# A nanobody against a LAGLIDADG homing endonuclease

A loop threonine stood out in this site on a LAGLIDADG homing endonuclease from Lachnospiraceae. All three CDRs and the framework of the starting binder, a 115-residue nanobody, converged on it.

Target sequence: MESKKTSFWITYRDSESYPTASDAYGKWVCTFSDRSRIARICQDAVAEHIVPESKYTDADAGQCCFYLNGTDLASQERILGYLILNGVIPETVYGRLDNIPFELEQRTGGASPVPFCLDHFINLYTGEFII

Starting nanobody: QVQLQESGGGLVQAGGSLRLSCAASGSISSFIMLTWYRQAPGKQREWVATMIRNGVAFYASSVEGRFTLSRDNAKNTVYLQMNSLKPEDTAVYYCNLQIRRENYWGQGTQVTVSS

Structure prediction before any mutation:
Amino acid sequence: MESKKTSFWITYRDSESYPTASDAYGKWVCTFSDRSRIARICQDAVAEHIVPESKYTDADAGQCCFYLNGTDLASQERILGYLILNGVIPETVYGRLDNIPFELEQRTGGASPVPFCLDHFINLYTGEFII
Amino acid sequence: QVQLQESGGGLVQAGGSLRLSCAASGSISSFIMLTWYRQAPGKQREWVATMIRNGVAFYASSVEGRFTLSRDNAKNTVYLQMNSLKPEDTAVYYCNLQIRRENYWGQGTQVTVSS
């Protein structure tokens, strides 16, 4: 049994196309409450080459993360379309999509920078791409 | 079809400043992301900075605090103000405009920083 100080995550990585380090590398962060469902979604996102990396909290509920180069618009469209299709993005009590954040990798030990959120790309009420 | 033209490059001594321009042949108010990249001889292209539609900008760690993006929608132009230049900033700088499912690139402008 492995015991890790940071091993509260189950992580999937594309070993052949995993990108090299980049300051623009970041993640979409969502919550989940169905572990078996989110496990399949995270695995499939990597296996189908939608993102190079995904992870979820090793628990019945928690966070899930989908990693990509933040400046690659085609990749953003693919992952967001995938998340919407699979119903990963929770809705607010008002029936719109949560404005989930895109977080860059932490650089200074403080809060991760959030250059943009879902509403930069998606109409939160319709689920359609803006433009 | 949008065409992009970079300008403002040149030779400058270390510690100096340059302002690069990326002029578009059409409106830039509809871009999703506008990005500067750079490429030095024999190296891979490196991300420098990105501006999103609402004007928020973010930067590579190597340039943060020294480089600043801005835009002038009336002139369809984005600027990269480069201060405290270092020899390591020597590269051809490329402007990239992303609209949904479309990528436009300029031809590049040379920046040379002498020590």

That threonine was T71. Around it the target offered hydrophobic surface at L73, P115, F116 and F121, a histidine at H120, and charges at D23, E77 and R107. Numbering runs sequentially along each chain and follows no antibody scheme. All structures and effects on binding described here were computed, and none was measured in a laboratory. Each design was made from, and compared with, the best one so far, called the baseline.

## The side chains around target T71

The first design changed F to Y at position 58 in CDR2, where the phenylalanine lay against target T71, P115 and F116. The substitution sharply reduced predicted affinity. No reliable binding pose emerged, so there were no contacts to explain why one added hydroxyl cost so much.

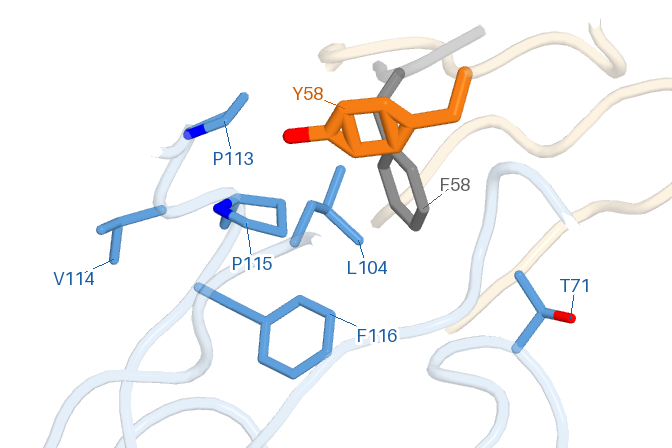
F to Y at position 58 beside target T71, P115 and F116, with the old side chain gray, the new one orange and target residues blue. Each close-up shows one of several predicted models, with close polar atoms joined by dashes; some don't hold up in repeat predictions, and the text doesn't count them.

Next came Q to M at position 98 in CDR3. The glutamine hydrogen-bonded to the backbone of target T71 and L73 and also leaned on L73. The change seemed to hurt modelled binding badly, and the nanobody could not be placed with confidence. Methionine has similar reach but no amide, so losing those hydrogen bonds was the likely cause.

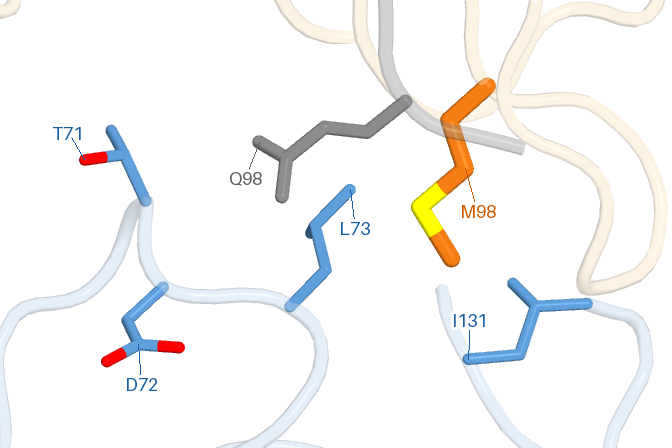
Q to M at position 98, with target T71, D72 and L73.

In CDR1, I to R at position 32 was paired with M to V at position 33. The isoleucine touched target L73, H120 and F121, and the methionine touched T71, F116 and F121. All told, the variant was predicted to bind far more weakly. It had no dependable pose. A charge among hydrophobic groups or the shorter reach of valine could have been responsible.

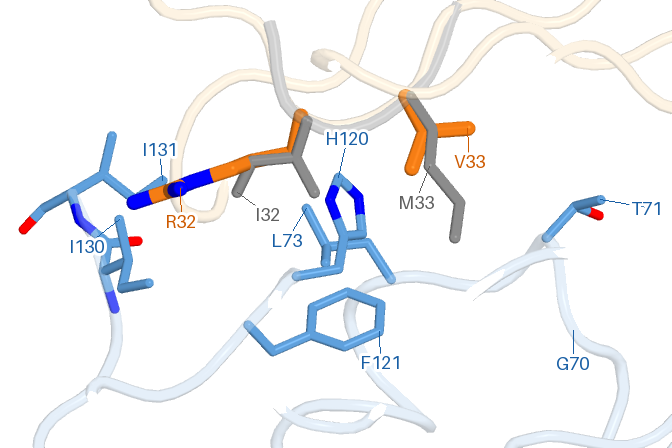
I to R at position 32 and M to V at position 33, laid onto the earlier pose near target T71, L73 and F121.

Another design combined I to M at position 32, against target L73, H120 and F121, with T to H at position 50, where the threonine rested on target T71. With both in place, the nanobody was expected to bind much worse. Its placement became uncertain. Histidine may have crowded target T71, although neither change was tested alone.

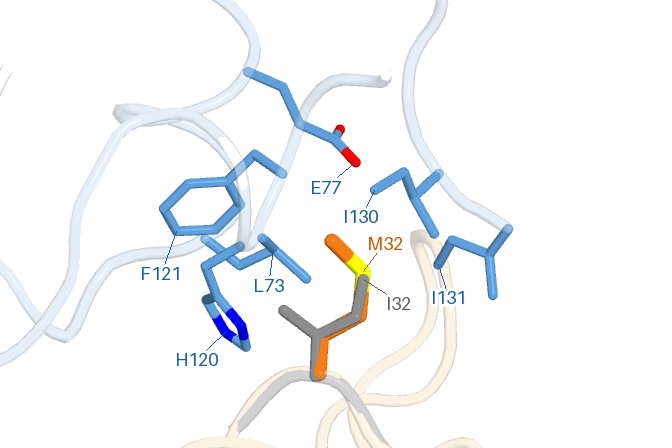
I to M at position 32, laid onto the earlier pose near target L73, H120 and F121.

I to L at position 32, I to E at position 52 and F to Y at position 58 then came together. Binder I52 sat on target F116 and H120, sharing the first with binder F58 and the second with binder I32. The computed verdict was strongly destabilizing for binding, with no trustworthy pose. Burying a carboxylate is costly, but the tyrosine alone had already produced a large loss on this baseline.

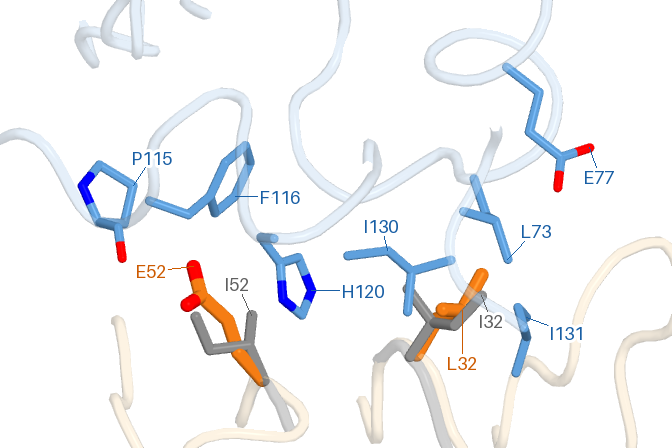
I to L at position 32 and I to E at position 52, laid onto the earlier pose near target L73, F116 and H120.

## The CDR3 edge and the surface around target H120

The next change was I to S at position 99, a CDR3 residue that only grazed target L73. Taken on its own, it appeared to favor predicted binding, and it entered the baseline. The serine grazed L73 too, while binder I32 lost its backbone hydrogen bond to target H120 and its contact with F121. These contacts did not explain the gain.

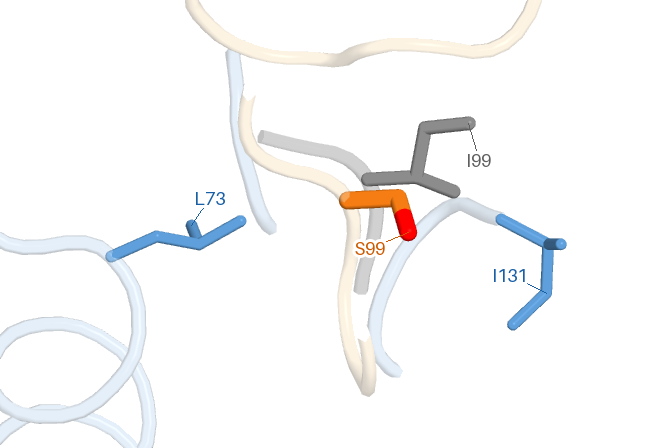
I to S at position 99, with target L73 and I131.

On that baseline, I to F at position 32 was joined by I to S at position 52. The first isoleucine now rested on target L73, and the second on F116 and H120. The substitutions greatly reduced predicted affinity. The phenylalanine reached target L73, I130 and I131, but the serine merely brushed P115, F116 and H120. Binder M33 also came off target T71, and binder S61 off target R107. Uncovering target F116 plausibly contributed, as might the added bulk in CDR1.

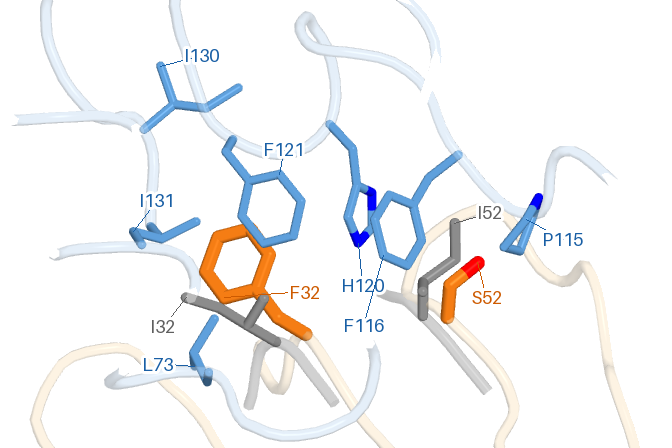
I to F at position 32 and I to S at position 52, with target L73, F116, H120 and I131.

R to S at position 100 replaced an arginine that formed a salt bridge with target E77 and lay along F129 and I131. The change seemed to do almost nothing to modelled binding, and the baseline kept its arginine. The serine made only glancing contact with target L73, E77 and I131. Perhaps the salt bridge barely repaid the cost of desolvating and ordering a long side chain.

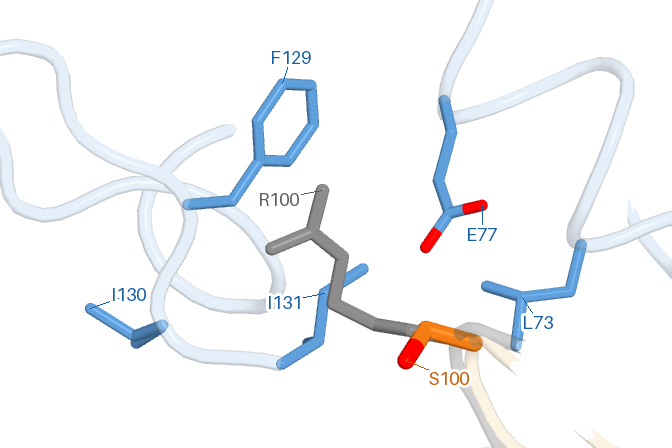
R to S at position 100, with target E77, F129 and I131.

R to K at position 53 came with E to N at position 102. The arginine skimmed target H120, I130 and I131, and the glutamate had no consistent partner on the target. Overall, the variant was predicted to bind more strongly, and both changes were kept. Neither new side chain held a steady target contact. However, binder N54 gained a hydrogen bond to target H120, and binder M33 traded target F116 for L73. The benefit was probably indirect and could not be assigned to either change.

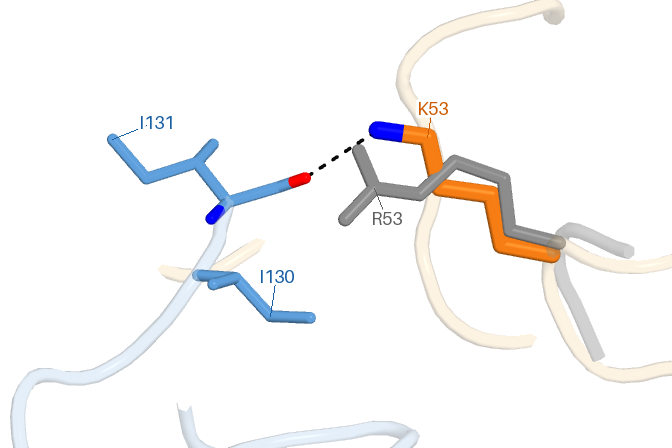
R to K at position 53, with target I130 and I131.

The following design changed I to A at position 32, I to L at position 52 and N to S at position 54. These residues respectively touched target L73 and I131, lay on F116 and H120, and hydrogen-bonded to H120. With the three in place, the nanobody was expected to bind better, and it became the baseline. The alanine kept both partners, the leucine added target F121, and the serine retained the hydrogen bond while settling against H120. A closer fit around that target helix was a reasonable explanation, though the individual contributions were unknown.

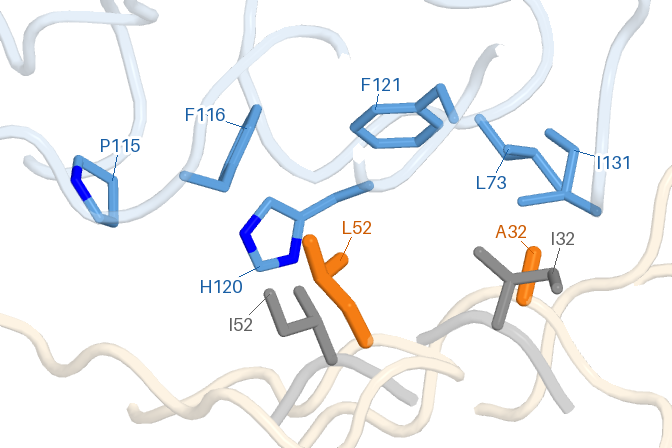
I to L at position 52 and I to A at position 32, with target L73, F116, H120 and F121.

## Target P115 and F116, and the T71 loop

F to Y at position 58 was then tried on this baseline, where the ring still met target T71, P115 and F116. The computed verdict was about neutral for binding, and phenylalanine stayed. The tyrosine held target P115 and F116 and hydrogen-bonded to the backbone of G70, but neither it nor binder T50 now rested on target T71. The new bond may have offset that lost packing. Given its large penalty in the starting design, tolerance for the hydroxyl apparently depended on the rest of the binder.

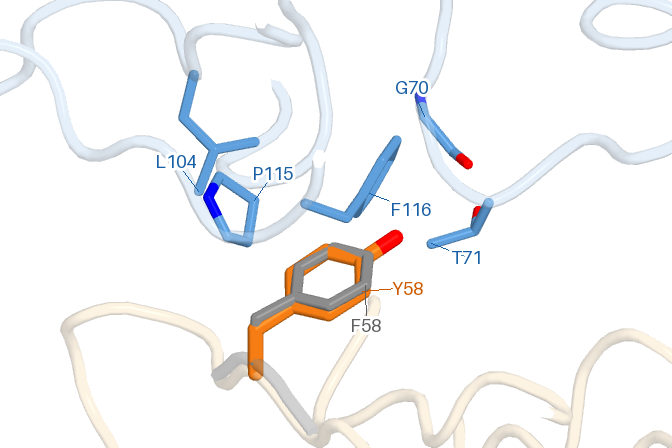
F to Y at position 58, with target G70, T71, P115 and F116.

F to V at position 58 put a short, branched side chain where the ring spanned those same three target residues. By itself, it appeared to disfavor predicted binding. The valine kept target P115 and F116 but missed T71. Binder T50 picked up target F116, while binder L52 and S54 lost packing on target F121 and H120, respectively. Valine was probably too short to bridge the two target loops.

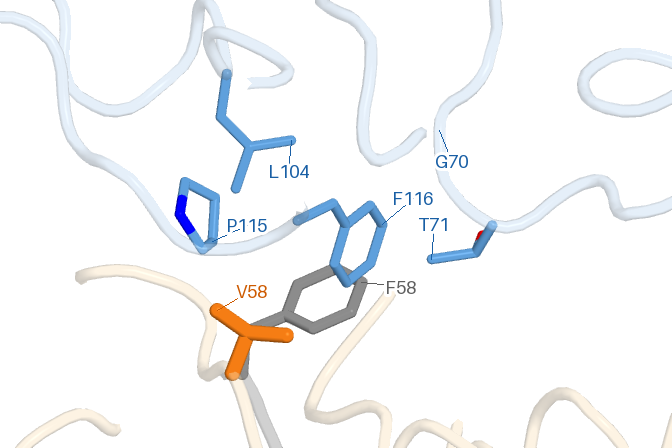
F to V at position 58, with target T71, P115 and F116.

M to I at position 33, Q to N at position 98 and R to M at position 100 were made together. The methionine touched target T71, L73 and F121, the glutamine bonded to the T71 and L73 backbone, and the arginine paired with E77. The substitutions cut predicted affinity severely and left no convincing pose. Asparagine is one carbon shorter than glutamine and may have fallen short of the backbone, though the other changes could also have mattered.

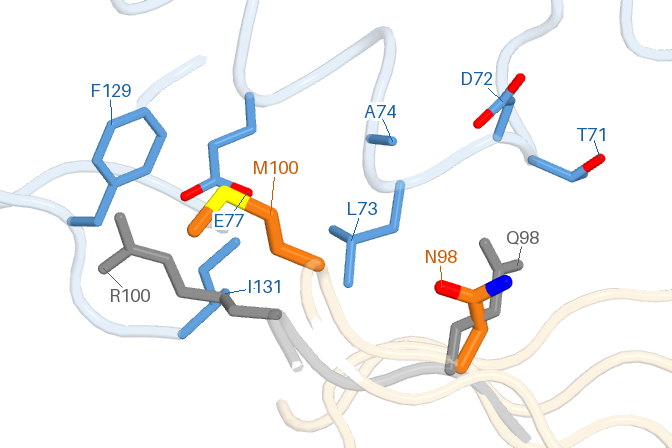
R to M at position 100 and Q to N at position 98, laid onto the earlier pose near target T71, L73 and E77.

F to G at position 58 removed the side chain lying across target T71, P115 and F116. The change seemed to hurt modelled binding. Glycine scarcely reached target F116, which binder T50 and V56 now contacted, and binder S54 lost both its hydrogen bond and its packing with target H120. As with valine, the effects spread along CDR2, suggesting that the ring helped seat the whole loop.

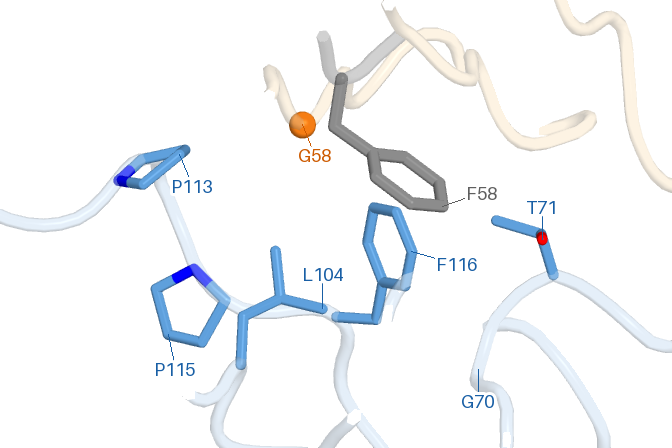
F to G at position 58, with target T71, P115 and F116.

## Across the CDR2 and CDR3 faces

One design changed T to L at position 50, L to Q at position 52 and F to L at position 58. Between them, the old residues covered target T71, P115, F116, H120 and F121. All told, the variant was predicted to bind far more weakly.

Binder L50 touched target T71 and F116, and binder M33 regained F116. The glutamine bonded to the backbone of target P115 and kept F116 and H120, but lost F121. Binder L58 missed target T71, and binder S54 and V56 let go of target H120. Extra contact around F116 apparently could not make up for these losses.

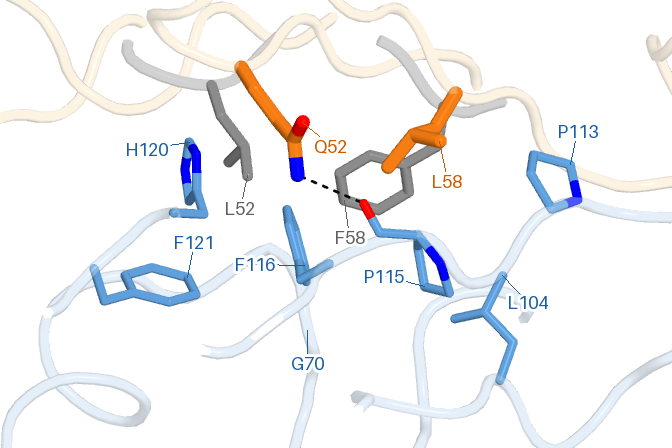
F to L at position 58 and L to Q at position 52, with target P115, F116, H120 and F121.

T to Q at position 50 was then combined with Q to F at position 98 and R to K at position 100. The old residues respectively touched target T71, bonded to the T71 and L73 backbone, and paired with E77. With these changes, the nanobody was expected to bind much worse. No pose was reliable. Phenylalanine's side chain cannot make the glutamine's hydrogen bonds, making it a likely culprit, although crowding at binder position 50 was also possible.

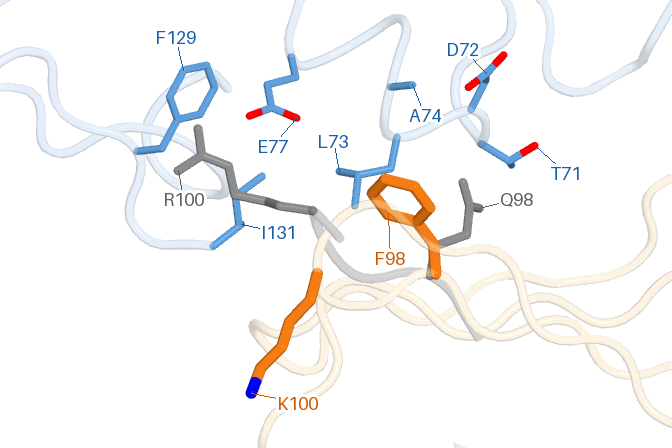
Q to F at position 98 and R to K at position 100, laid onto the earlier pose near target T71, L73 and E77.

S to V at position 54, F to I at position 58 and S to D at position 99 followed. These replaced a hydrogen-bond partner of target H120, the ring on T71, P115 and F116, and a residue grazing L73. The computed verdict was destabilizing for binding. The valine touched target H120 without bonding, the isoleucine met L104 and F116 but left T71 and P115, and the aspartate still grazed L73. Binder V56 gained target F116. The missing hydroxyl, the missing ring or the new charge could each have contributed.

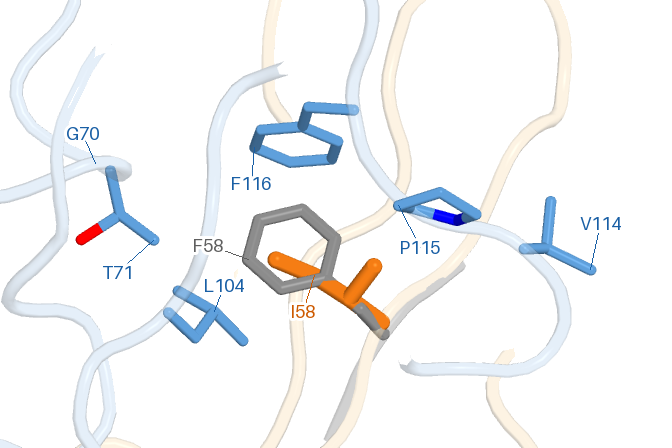
F to I at position 58, with target T71, L104, P115 and F116.

K to N at position 53 altered a residue in only faint contact with target I130 and I131. Taken alone, it appeared to disfavor predicted binding, so lysine stayed. The asparagine found no lasting target partner, and binder L52 and S54 lost packing on target F121 and H120, respectively. This position probably acted through the shape of CDR2.

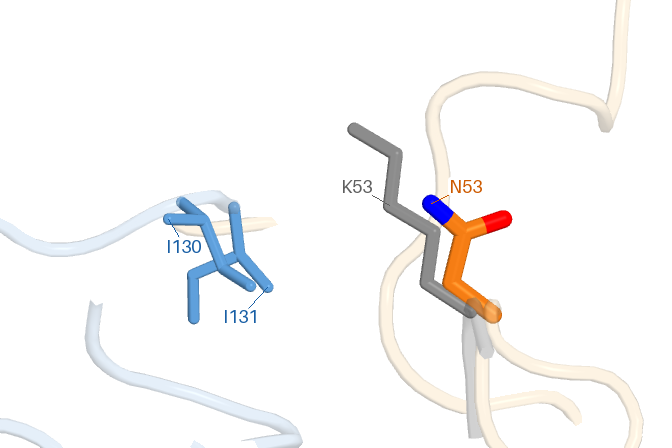
K to N at position 53, with target I130 and I131.

## The whole interface

The best design carried I to A at position 32, I to L at 52, R to K at 53, N to S at 54, I to S at 99 and E to N at 102. It was predicted to bind far better than the start, with a confidently modelled interface.

Final nanobody: QVQLQESGGGLVQAGGSLRLSCAASGSISSFAMLTWYRQAPGKQREWVATMLKSGVAFYASSVEGRFTLSRDNAKNTVYLQMNSLKPEDTAVYYCNLQSRRNNYWGQGTQVTVSS

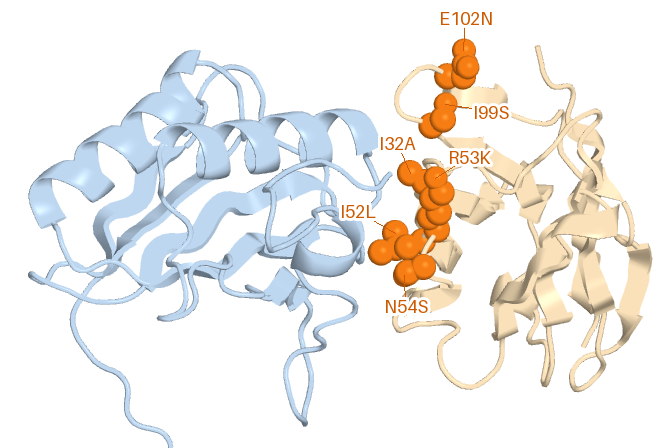
The whole final complex, with the target pale blue, the binder pale orange and side chains that differ from the start as orange spheres.

The predictions favored a binder that enclosed target T71 and covered the neighboring hydrophobic surface. Binder Q98 supplied an amide to the target backbone, and every design replacing it fared far worse. At binder position 58, phenylalanine bridged target T71, P115 and F116, while tyrosine was tolerated in only one background. Binder M33 and T50 also lay on target T71, though they were changed only in combinations. The framework contacts, from binder Y37 and W47 to target T71 and from binder W47, A60 and S61 to target D23, went untested.

Near target H120, the favored binder combination was a small residue at 32, an aliphatic one at 52, lysine at 53 and a small hydrogen-bonding one at 54. In CDR3, serine was preferred to isoleucine at 99, and the salt bridge from 100 looked dispensable. The predictions argued against giving up the amide at 98 or the ring at 58 and, less certainly because other changes came along, against polar residues at 52 or larger ones at 50.